# Designing a minibinder for a FlgD/Vpr Ig-like domain

The target is a FlgD/Vpr Ig-like domain-containing protein from a candidate division KSB1 bacterium.

Target sequence: MARRLHDPGDLPKSFDDEEVISDQSPVTSYELSQNYPNPFNPSTTISFQLPVISEVLLSIFNTNGQLVKKLAAGEMGPGRHNLVWDATDARGQRVASGVYLYVLKAGDPSAGSGRGFTAQRKLVLMK

Starting minibinder: PLISPEMRRNAKNFYEFNKDLSKGELLSIFGEIKEERASSPEQYEALMRLFEEIIEEGEAAAAQ

A model of the two together, with the target as the first chain:
């Protein structure tokens, strides 16, 4: 729904002039995006956003529930992040075609209470 | 049998890797994985019951 010109919280916008959706508003929430391309071969990009510096673990599992690879682990800054998965496991071996699950765990390392963001999505490798 | 030794081992390993997550999160992720793999609704239900038992055992052990 288009924004109304007289809303107090809105910048004065016409329908498209400031809606170059790429405006540089700060990232305000954790988010895990669907990978692209999907289905993919030989590689796909997994994107997520962090509103603050966060401890991150991005893991890939097969449908047996086995860990295939940790695509990212450690502290990462705020903003949007893009990681490429080339369909290899932790030993560098290409995995079989099929469905995989990627799981993002992220949280503010200063929170101390075990609070965190968790999200998951499926991806499809079609060799 | 509905649940092979390999399936049981994989479920335990999945729990151990992800035991920092809440029970609700664990069940949600594991359920999504097994929706793709389970060969029947009966096997799916058995896997989910097994995983619930694994979670409960792991939580009880952590409370010691």
């Amino acid at each position: 729904m288009a924004r109304r010109l007289h809303d107090p919280g809105d910048l004065p916008k016409s329908f498209d002039d400031e809606e170059v959706i790429s405006d540089q508003s700060p990232v305000t929430s954790y988010e895990l995006s669907q990978n692209y391309p999907n289905p993919f071969n030989p590689s796909t990009t997994i994107s997520f956003q962090l509103p603050v510096i966060s401890e991150v673990l991005l893991s890939i599992f097969n449908t047996n529930g086995q860990l295939v690879k940790k695509l990212a682990a450690g502290e990462m800054g705020p903003g949007r992040h893009n990681l490429v998965w080339d369909a290899t496991d932790a030993r560098g071996q290409r995995v079989a075609s099929g469905v995989y699950l990627y799981v993002l765990k992220a949280g503010d390392p200063s929170a101390g209470s075990g609070r965190g963001f968790t999200a998951q999505r499926k991806l499809v490798l079609m060799k | 049998p509905l649940i092979s030794p390999e399936m049981r081992r994989n479920a335990k390993n999945f729990y151990e890797f992800n035991k920092d997550l809440s029970k609700g999160e664990l069940l949600s992720i594991f359920g999504e994985i097994k929706e793709e793999r389970a060969s029947s609704p009966e096997q799916y239900e058995a896997l989910m019951r097994l995983f619930e038992e694994i979670i409960e055992e792991g939580e009880a052990a952590a409370a010691q």

Every structure and binding outcome here is a computed prediction, and none has been measured in the laboratory.

## The second helix and the loop beyond it

With the starting design as the baseline, would the binder edit I33E loosen its predicted grip on the target?

Result: Yes, the predicted grip loosens greatly. I33, on the binder's second helix, rests against target T63, G65 and L101. With glutamate there, the model finds no reliable bound arrangement, probably because this largely nonpolar patch offers nothing to offset a buried charge.

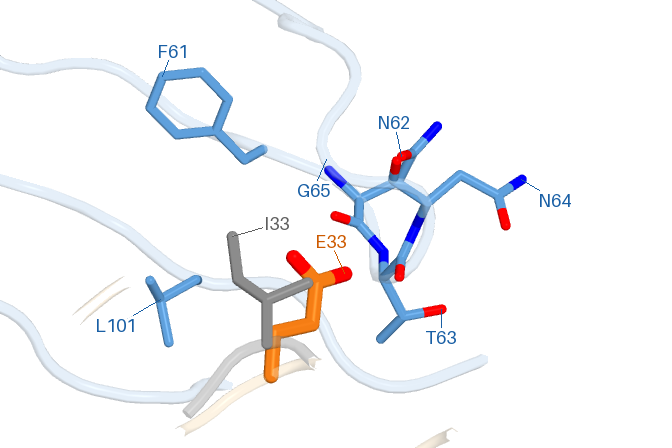
I33E laid onto the earlier design's pose near target T63, G65 and L101, with the old side chain gray, the new one orange and target residues blue. In every panel, a dashed line is a polar contact in that particular model; the description keeps to bonds found in a majority of the models.

How does predicted affinity change with S39K?

Result: Predicted affinity rises. Position 39 lies in the loop after the second helix, and neither serine nor lysine keeps a steady hold on the target, so the contacts do not explain the gain. S39K joins the baseline.

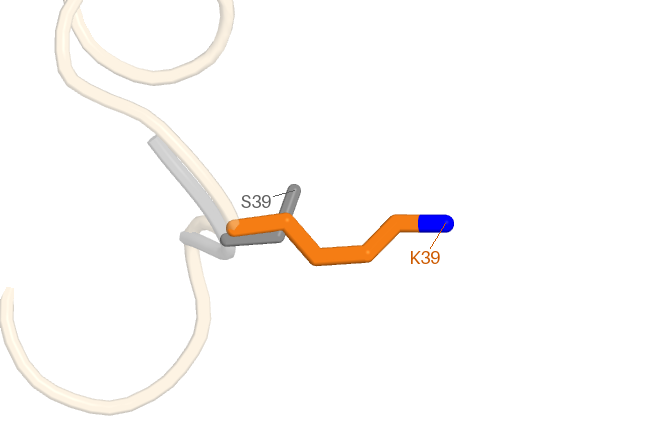
S39K, with no target residue close enough to be drawn.

## Around the target's K105 and F61

Is D20W an upgrade or a downgrade for predicted binding?

Result: A large predicted downgrade. D20, in the loop between the first two helices, lies against target K105 and forms a salt bridge with it. The tryptophan design has no dependable placement. Losing the charge pair, adding a bulky ring, or both could be responsible.

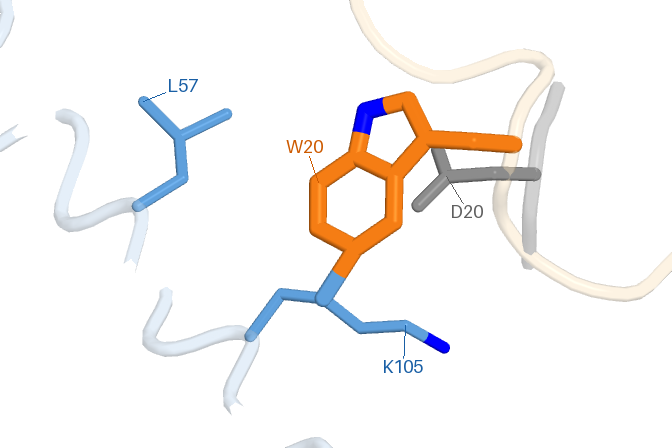
D20W beside target L57 and K105.

Should the combination of N18H and R37N be avoided?

Result: Yes, predicted binding drops sharply. In the baseline, N18 on the first helix hydrogen-bonds to target K105, while R37 on the second leans on T63 and hydrogen-bonds to N64. The edited binder cannot be placed with confidence. Histidine changes the shape of one polar contact and asparagine shortens the reach of the other, but their effects cannot be separated here.

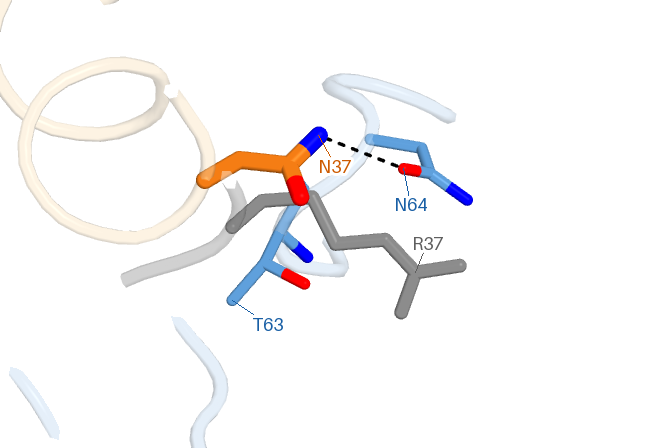
R37N beside target T63 and N64.

Does F17I make the modelled complex less stable?

Result: Yes, the predicted association weakens. F17, on the first helix, spreads its ring across target L57, F61, L67 and K70, and its backbone hydrogen-bonds to K105. Isoleucine keeps only the F61 contact. It is still hydrophobic, but seems too short and branched to cover this broad patch.

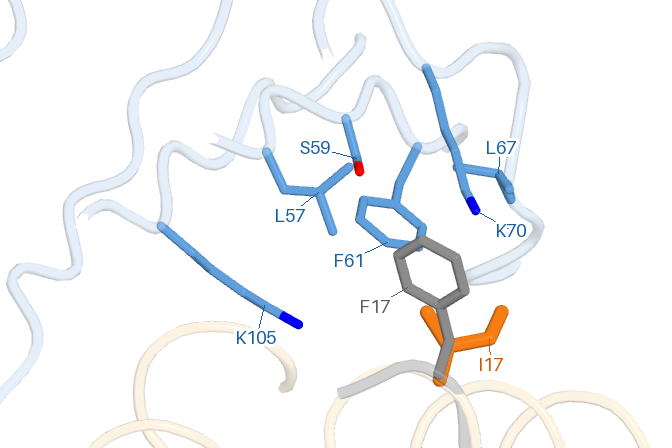
F17I among target L57, S59, F61, L67, K70 and K105.

Is F17Y likely to harm binding?

Result: No, it is predicted to be neutral. Tyrosine preserves the packing on target L57, F61, L67 and K70, and also touches and hydrogen-bonds to S59, though the backbone bond to K105 is gone. The aromatic ring appears to be what matters, with no net benefit from the hydroxyl. The baseline keeps F17.

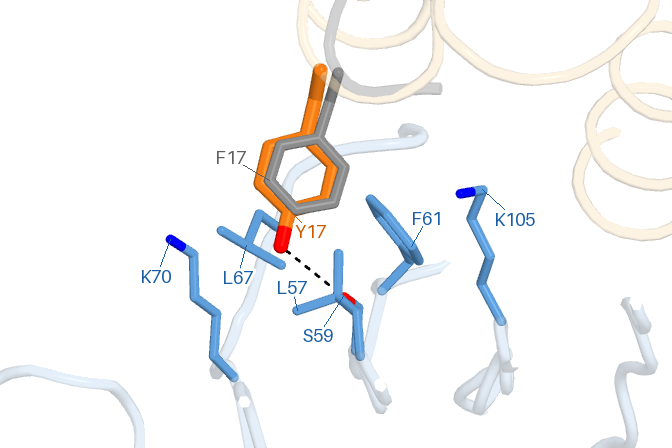
F17Y among target L57, S59, F61, L67, K70 and K105.

## The far ends of the helices

If E36D were made, would the binder be expected to lose grip?

Result: Yes, its predicted grip slackens considerably. E36, late in the second helix, packs against target T63, V99 and K122 and forms a salt bridge with K122. Aspartate keeps the bridge but loses the packing, while the backbone of binder E32 picks up a hydrogen bond to K122. Charge alone seems insufficient: glutamate's extra methylene probably helps it lie along the surface.

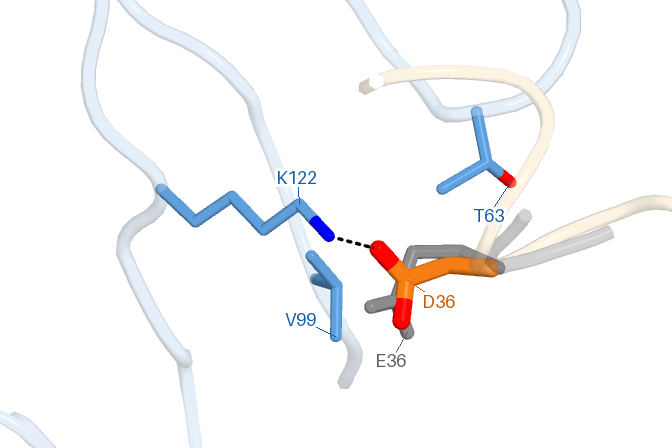
E36D beside target T63, V99 and K122.

What happens to predicted affinity with N18R?

Result: Predicted affinity falls steeply. The baseline's hydrogen bond from N18 to target K105 gives way to a design with no trustworthy binding position. Arginine cannot accept a hydrogen bond from lysine, and it would bring a long, positively charged side chain up to another, which may explain the loss.

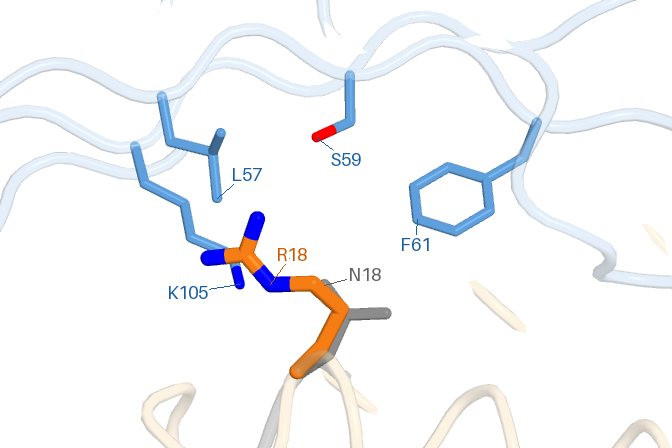
N18R laid onto the earlier design's pose near target L57, S59, F61 and K105.

For binding in the model, is K34H a step up or a step down?

Result: A long step down in predicted binding. K34, on the second helix, hydrogen-bonds to the backbone of target T63 and N64, whereas histidine only rests against N64. Binder E25 gains a hydrogen bond to T118, but F17 loses its backbone bond to K105, and E36 comes off T63 and V99. These scattered changes suggest that the ring shifts how the whole binder sits.

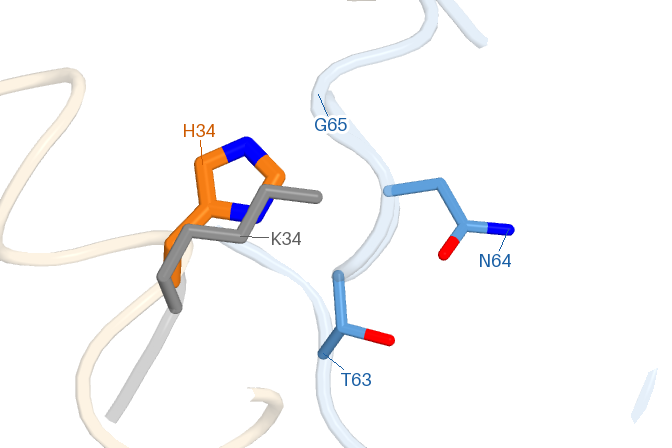
K34H beside target T63, N64 and G65.

Is F17T an edit to avoid?

Result: Yes, predicted binding drops heavily. Phenylalanine covers target L57, F61, L67 and K70, but with threonine the model cannot settle on a bound structure. Threonine is smaller and more polar than isoleucine and fares worse still, which fits a need for a broad aromatic surface here.

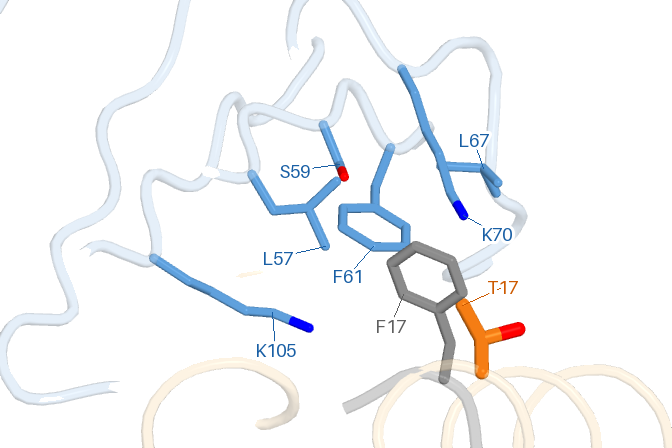
F17T among target L57, S59, F61, L67, K70 and K105.

Do L21N and E36N together destabilize the modelled complex?

Result: Yes, the predicted association becomes much less stable. L21, in the loop between the helices, lies on target K105 and T118, and E36 supplies packing and the salt bridge to K122. No convincing complex emerges with asparagine at both. One edit removes a hydrophobic side chain and the other removes length and charge. E36D makes position 36 a plausible contributor, but neither edit is isolated.

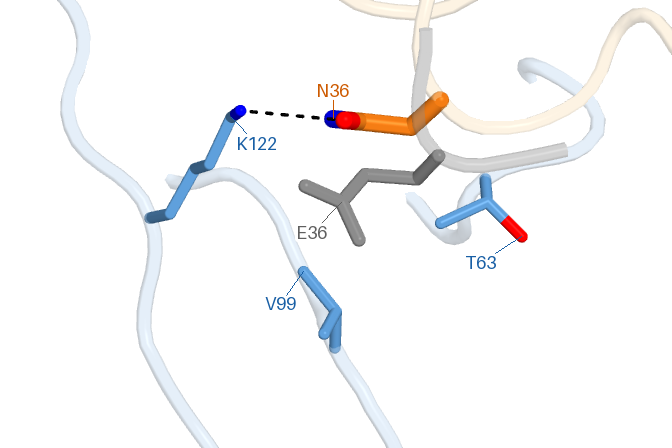
E36N beside target T63, V99 and K122.

## Along the binding faces of both helices

Is I29G likely to be harmful to binding?

Result: Yes, it is predicted to be very harmful. I29, on the second helix, sits on target V103 and Q120, while glycine merely grazes L101 and Q120. Elsewhere, binder F14 gains contact with L101, N18 with F61, and E25 hydrogen-bonds to T118. However, the N18 bond to K105, the S28 bond to Q120 and the I33 contact with G65 disappear. Glycine probably leaves a hollow that the interface rearranges around, and it may also weaken the helix.

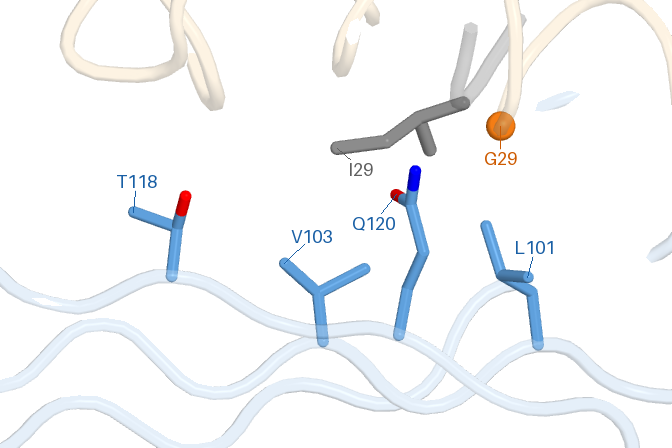
I29G near target L101, V103, T118 and Q120.

Would N18L cost the binder some of its predicted grip?

Result: Yes, the modelled grip becomes far looser, and the binder's position is uncertain. Leucine is close to asparagine in size, but its side chain cannot hydrogen-bond to target K105. Taken with N18R, this suggests that the position needs a compact hydrogen-bond acceptor.

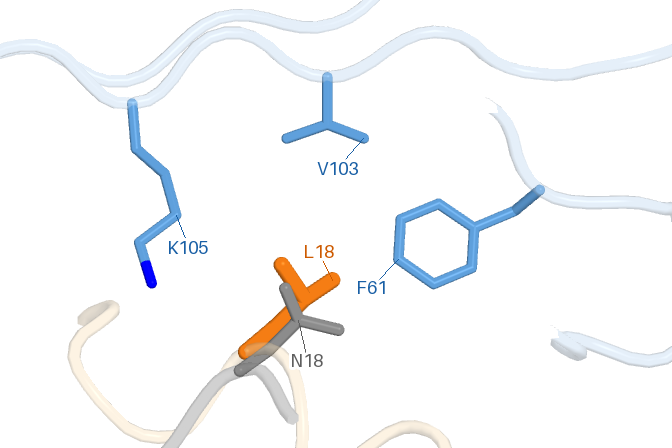
N18L near target F61, V103 and K105.

How does predicted affinity respond to K34P?

Result: Predicted affinity falls. Proline gives up lysine's bonds to the backbone of target T63 and N64 and makes no lasting contact of its own, and binder R37 comes off T63. New hydrogen bonds from binder N10 to N64 and S28 to Q120, and a salt bridge from E32 to K122, do not compensate. Proline may strain the helix, although the loss is smaller than with histidine.

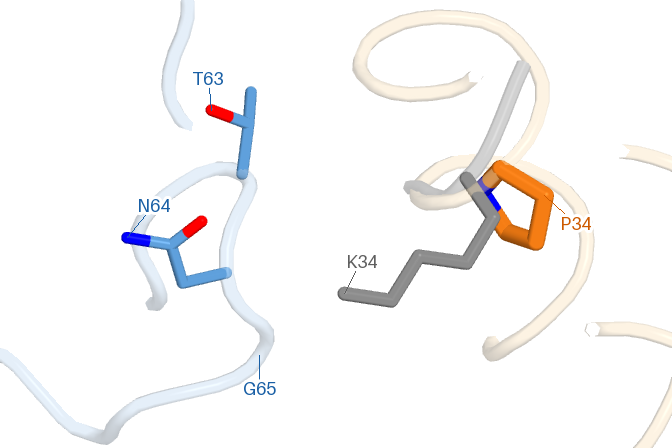
K34P beside target T63, N64 and G65.

Is the pair E6L and F14A an upgrade or a downgrade for predicted binding?

Result: A severe predicted downgrade, with no clear docking position. Both residues belong to the first helix, where E6 only brushes target Q66 and F14 packs against F61 and G65. Removing the ring is the likelier cause, given its closer contact, but that remains an inference because the edits come together.

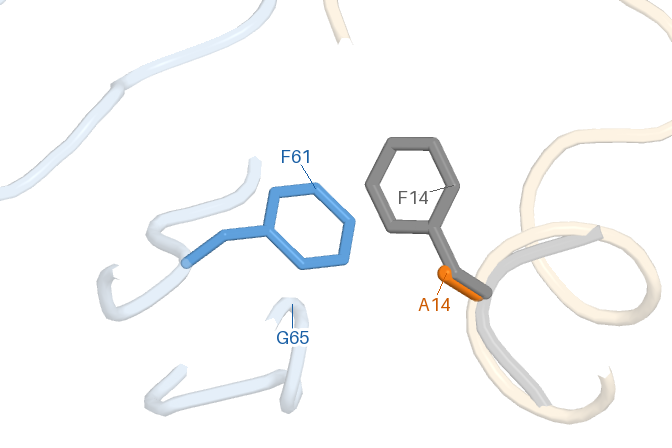
F14A laid onto the earlier design's pose near target F61 and G65.

## The middle of the second helix

Should I29L be avoided?

Result: Not necessarily, since predicted binding is about the same. Leucine retains the contacts with target V103 and Q120 and adds L101, while the backbone of binder E32 gains a hydrogen bond to K122. Set beside I29G, this suggests that hydrophobic bulk matters more here than its exact branching. I29 stays in the baseline.

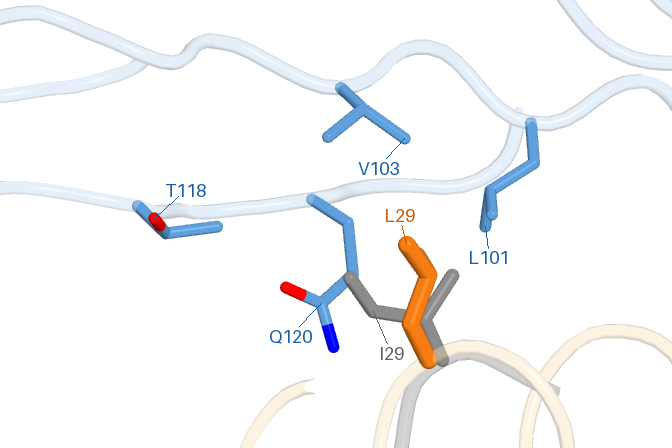
I29L near target L101, V103, T118 and Q120.

Do F30Y and E32T together make the modelled association less stable?

Result: No, it is predicted to become more stable. Both sit on the second helix, where neither aromatic residue at position 30 holds steady contact with the target. E32 only skims target L101, Q120 and K122 in the baseline, whereas threonine packs against L101 and K122. Its compact, partly nonpolar side chain may fit better, but an indirect effect of Y30 is also possible. Both edits enter the baseline.

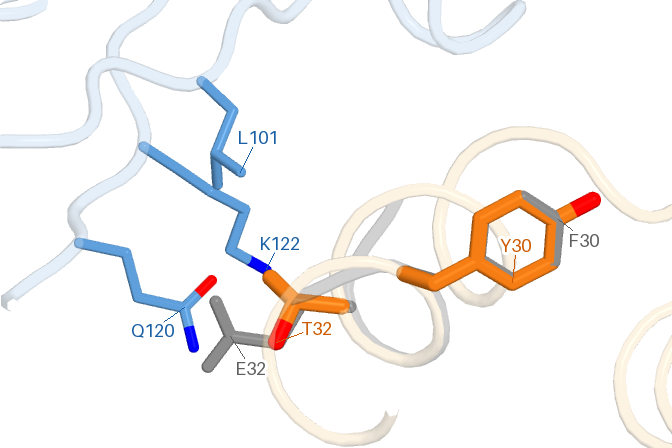
E32T and F30Y, shown with target L101, Q120 and K122.

Is K34M likely to hurt binding?

Result: No, its predicted effect is neutral. Methionine trades lysine's hydrogen bonds to the backbone of target T63 and N64 for a glancing touch. Meanwhile, binder S28 gains a backbone hydrogen bond to Q120 and E35 a salt bridge to K122. Lysine's bonds therefore look dispensable, at least in this baseline. A flexible, helix-friendly chain may be what sets lysine and methionine apart from histidine and proline. K34 is retained.

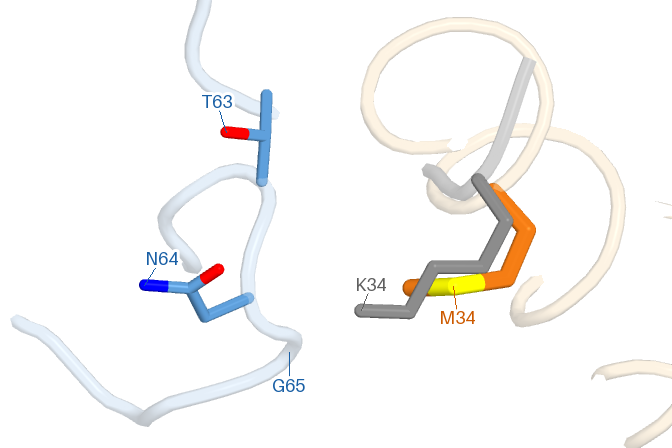
K34M beside target T63, N64 and G65.

If I33L were made, would the binder's predicted grip weaken?

Result: No, the predicted grip tightens. Leucine still packs against target T63 and L101 but no longer against G65, so added contact does not explain the gain. It keeps the nonpolar character that glutamate lacks, and it may suit the helix or the local shape better than isoleucine. I33L is carried forward.

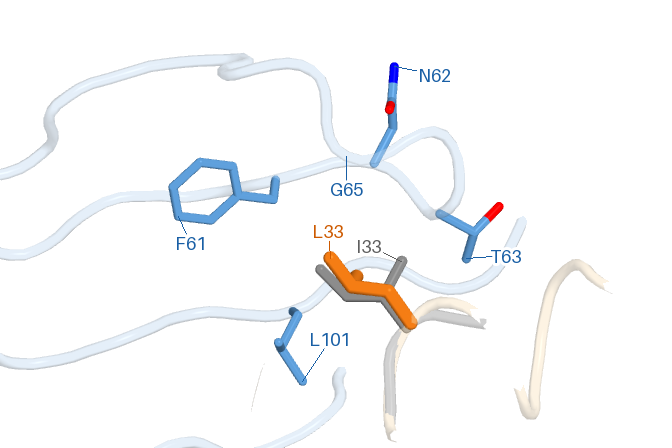
I33L near target F61, T63, G65 and L101.

## The whole interface

The best design combines F30Y, E32T, I33L and S39K. Its predicted binding is far better than the starting design's, and its interface is modelled with confidence.

Final minibinder: PLISPEMRRNAKNFYEFNKDLSKGELLSIYGTLKEERAKSPEQYEALMRLFEEIIEEGEAAAAQ

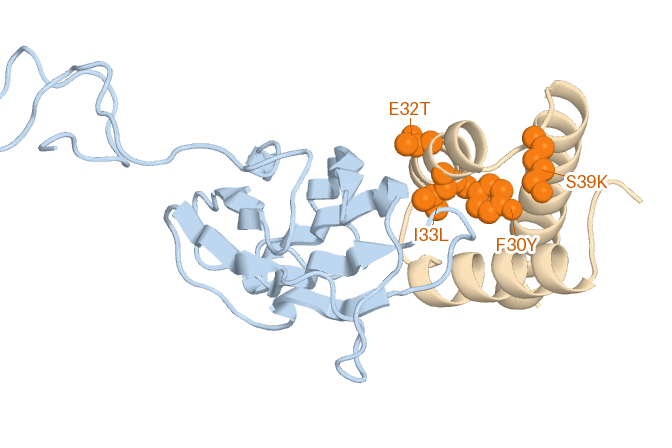
The final complex, with the target pale blue, the binder pale orange and the side chains that differ from the start as orange spheres.

The predictions favor a nonpolar core on the target's strands and the neighboring loop from N62 to L67. Binder position 17 wants phenylalanine or tyrosine over target L57, F61, L67 and K70. Position 29 takes isoleucine or leucine over V103, and position 33 does best with leucine against T63 and L101. F14 and L21 also pack on the target and seem worth keeping, although each is changed only in a pair.

Around that core, the predictions favor polar side chains of the right length: N18 and D20 for target K105, and E36 for both packing and a salt bridge at K122. Binder E25, S28, T32 and R37 add hydrogen bonds in the final model. Position 34 accepts lysine or methionine. T32 is favored together with Y30, and K39 helps without steady target contact.

The edits to avoid, by these predictions, are a negative charge at 33, smaller non-aromatic residues at 17, glycine at 29, arginine or leucine at 18, tryptophan at 20, histidine or proline at 34, and a shortened side chain at 36.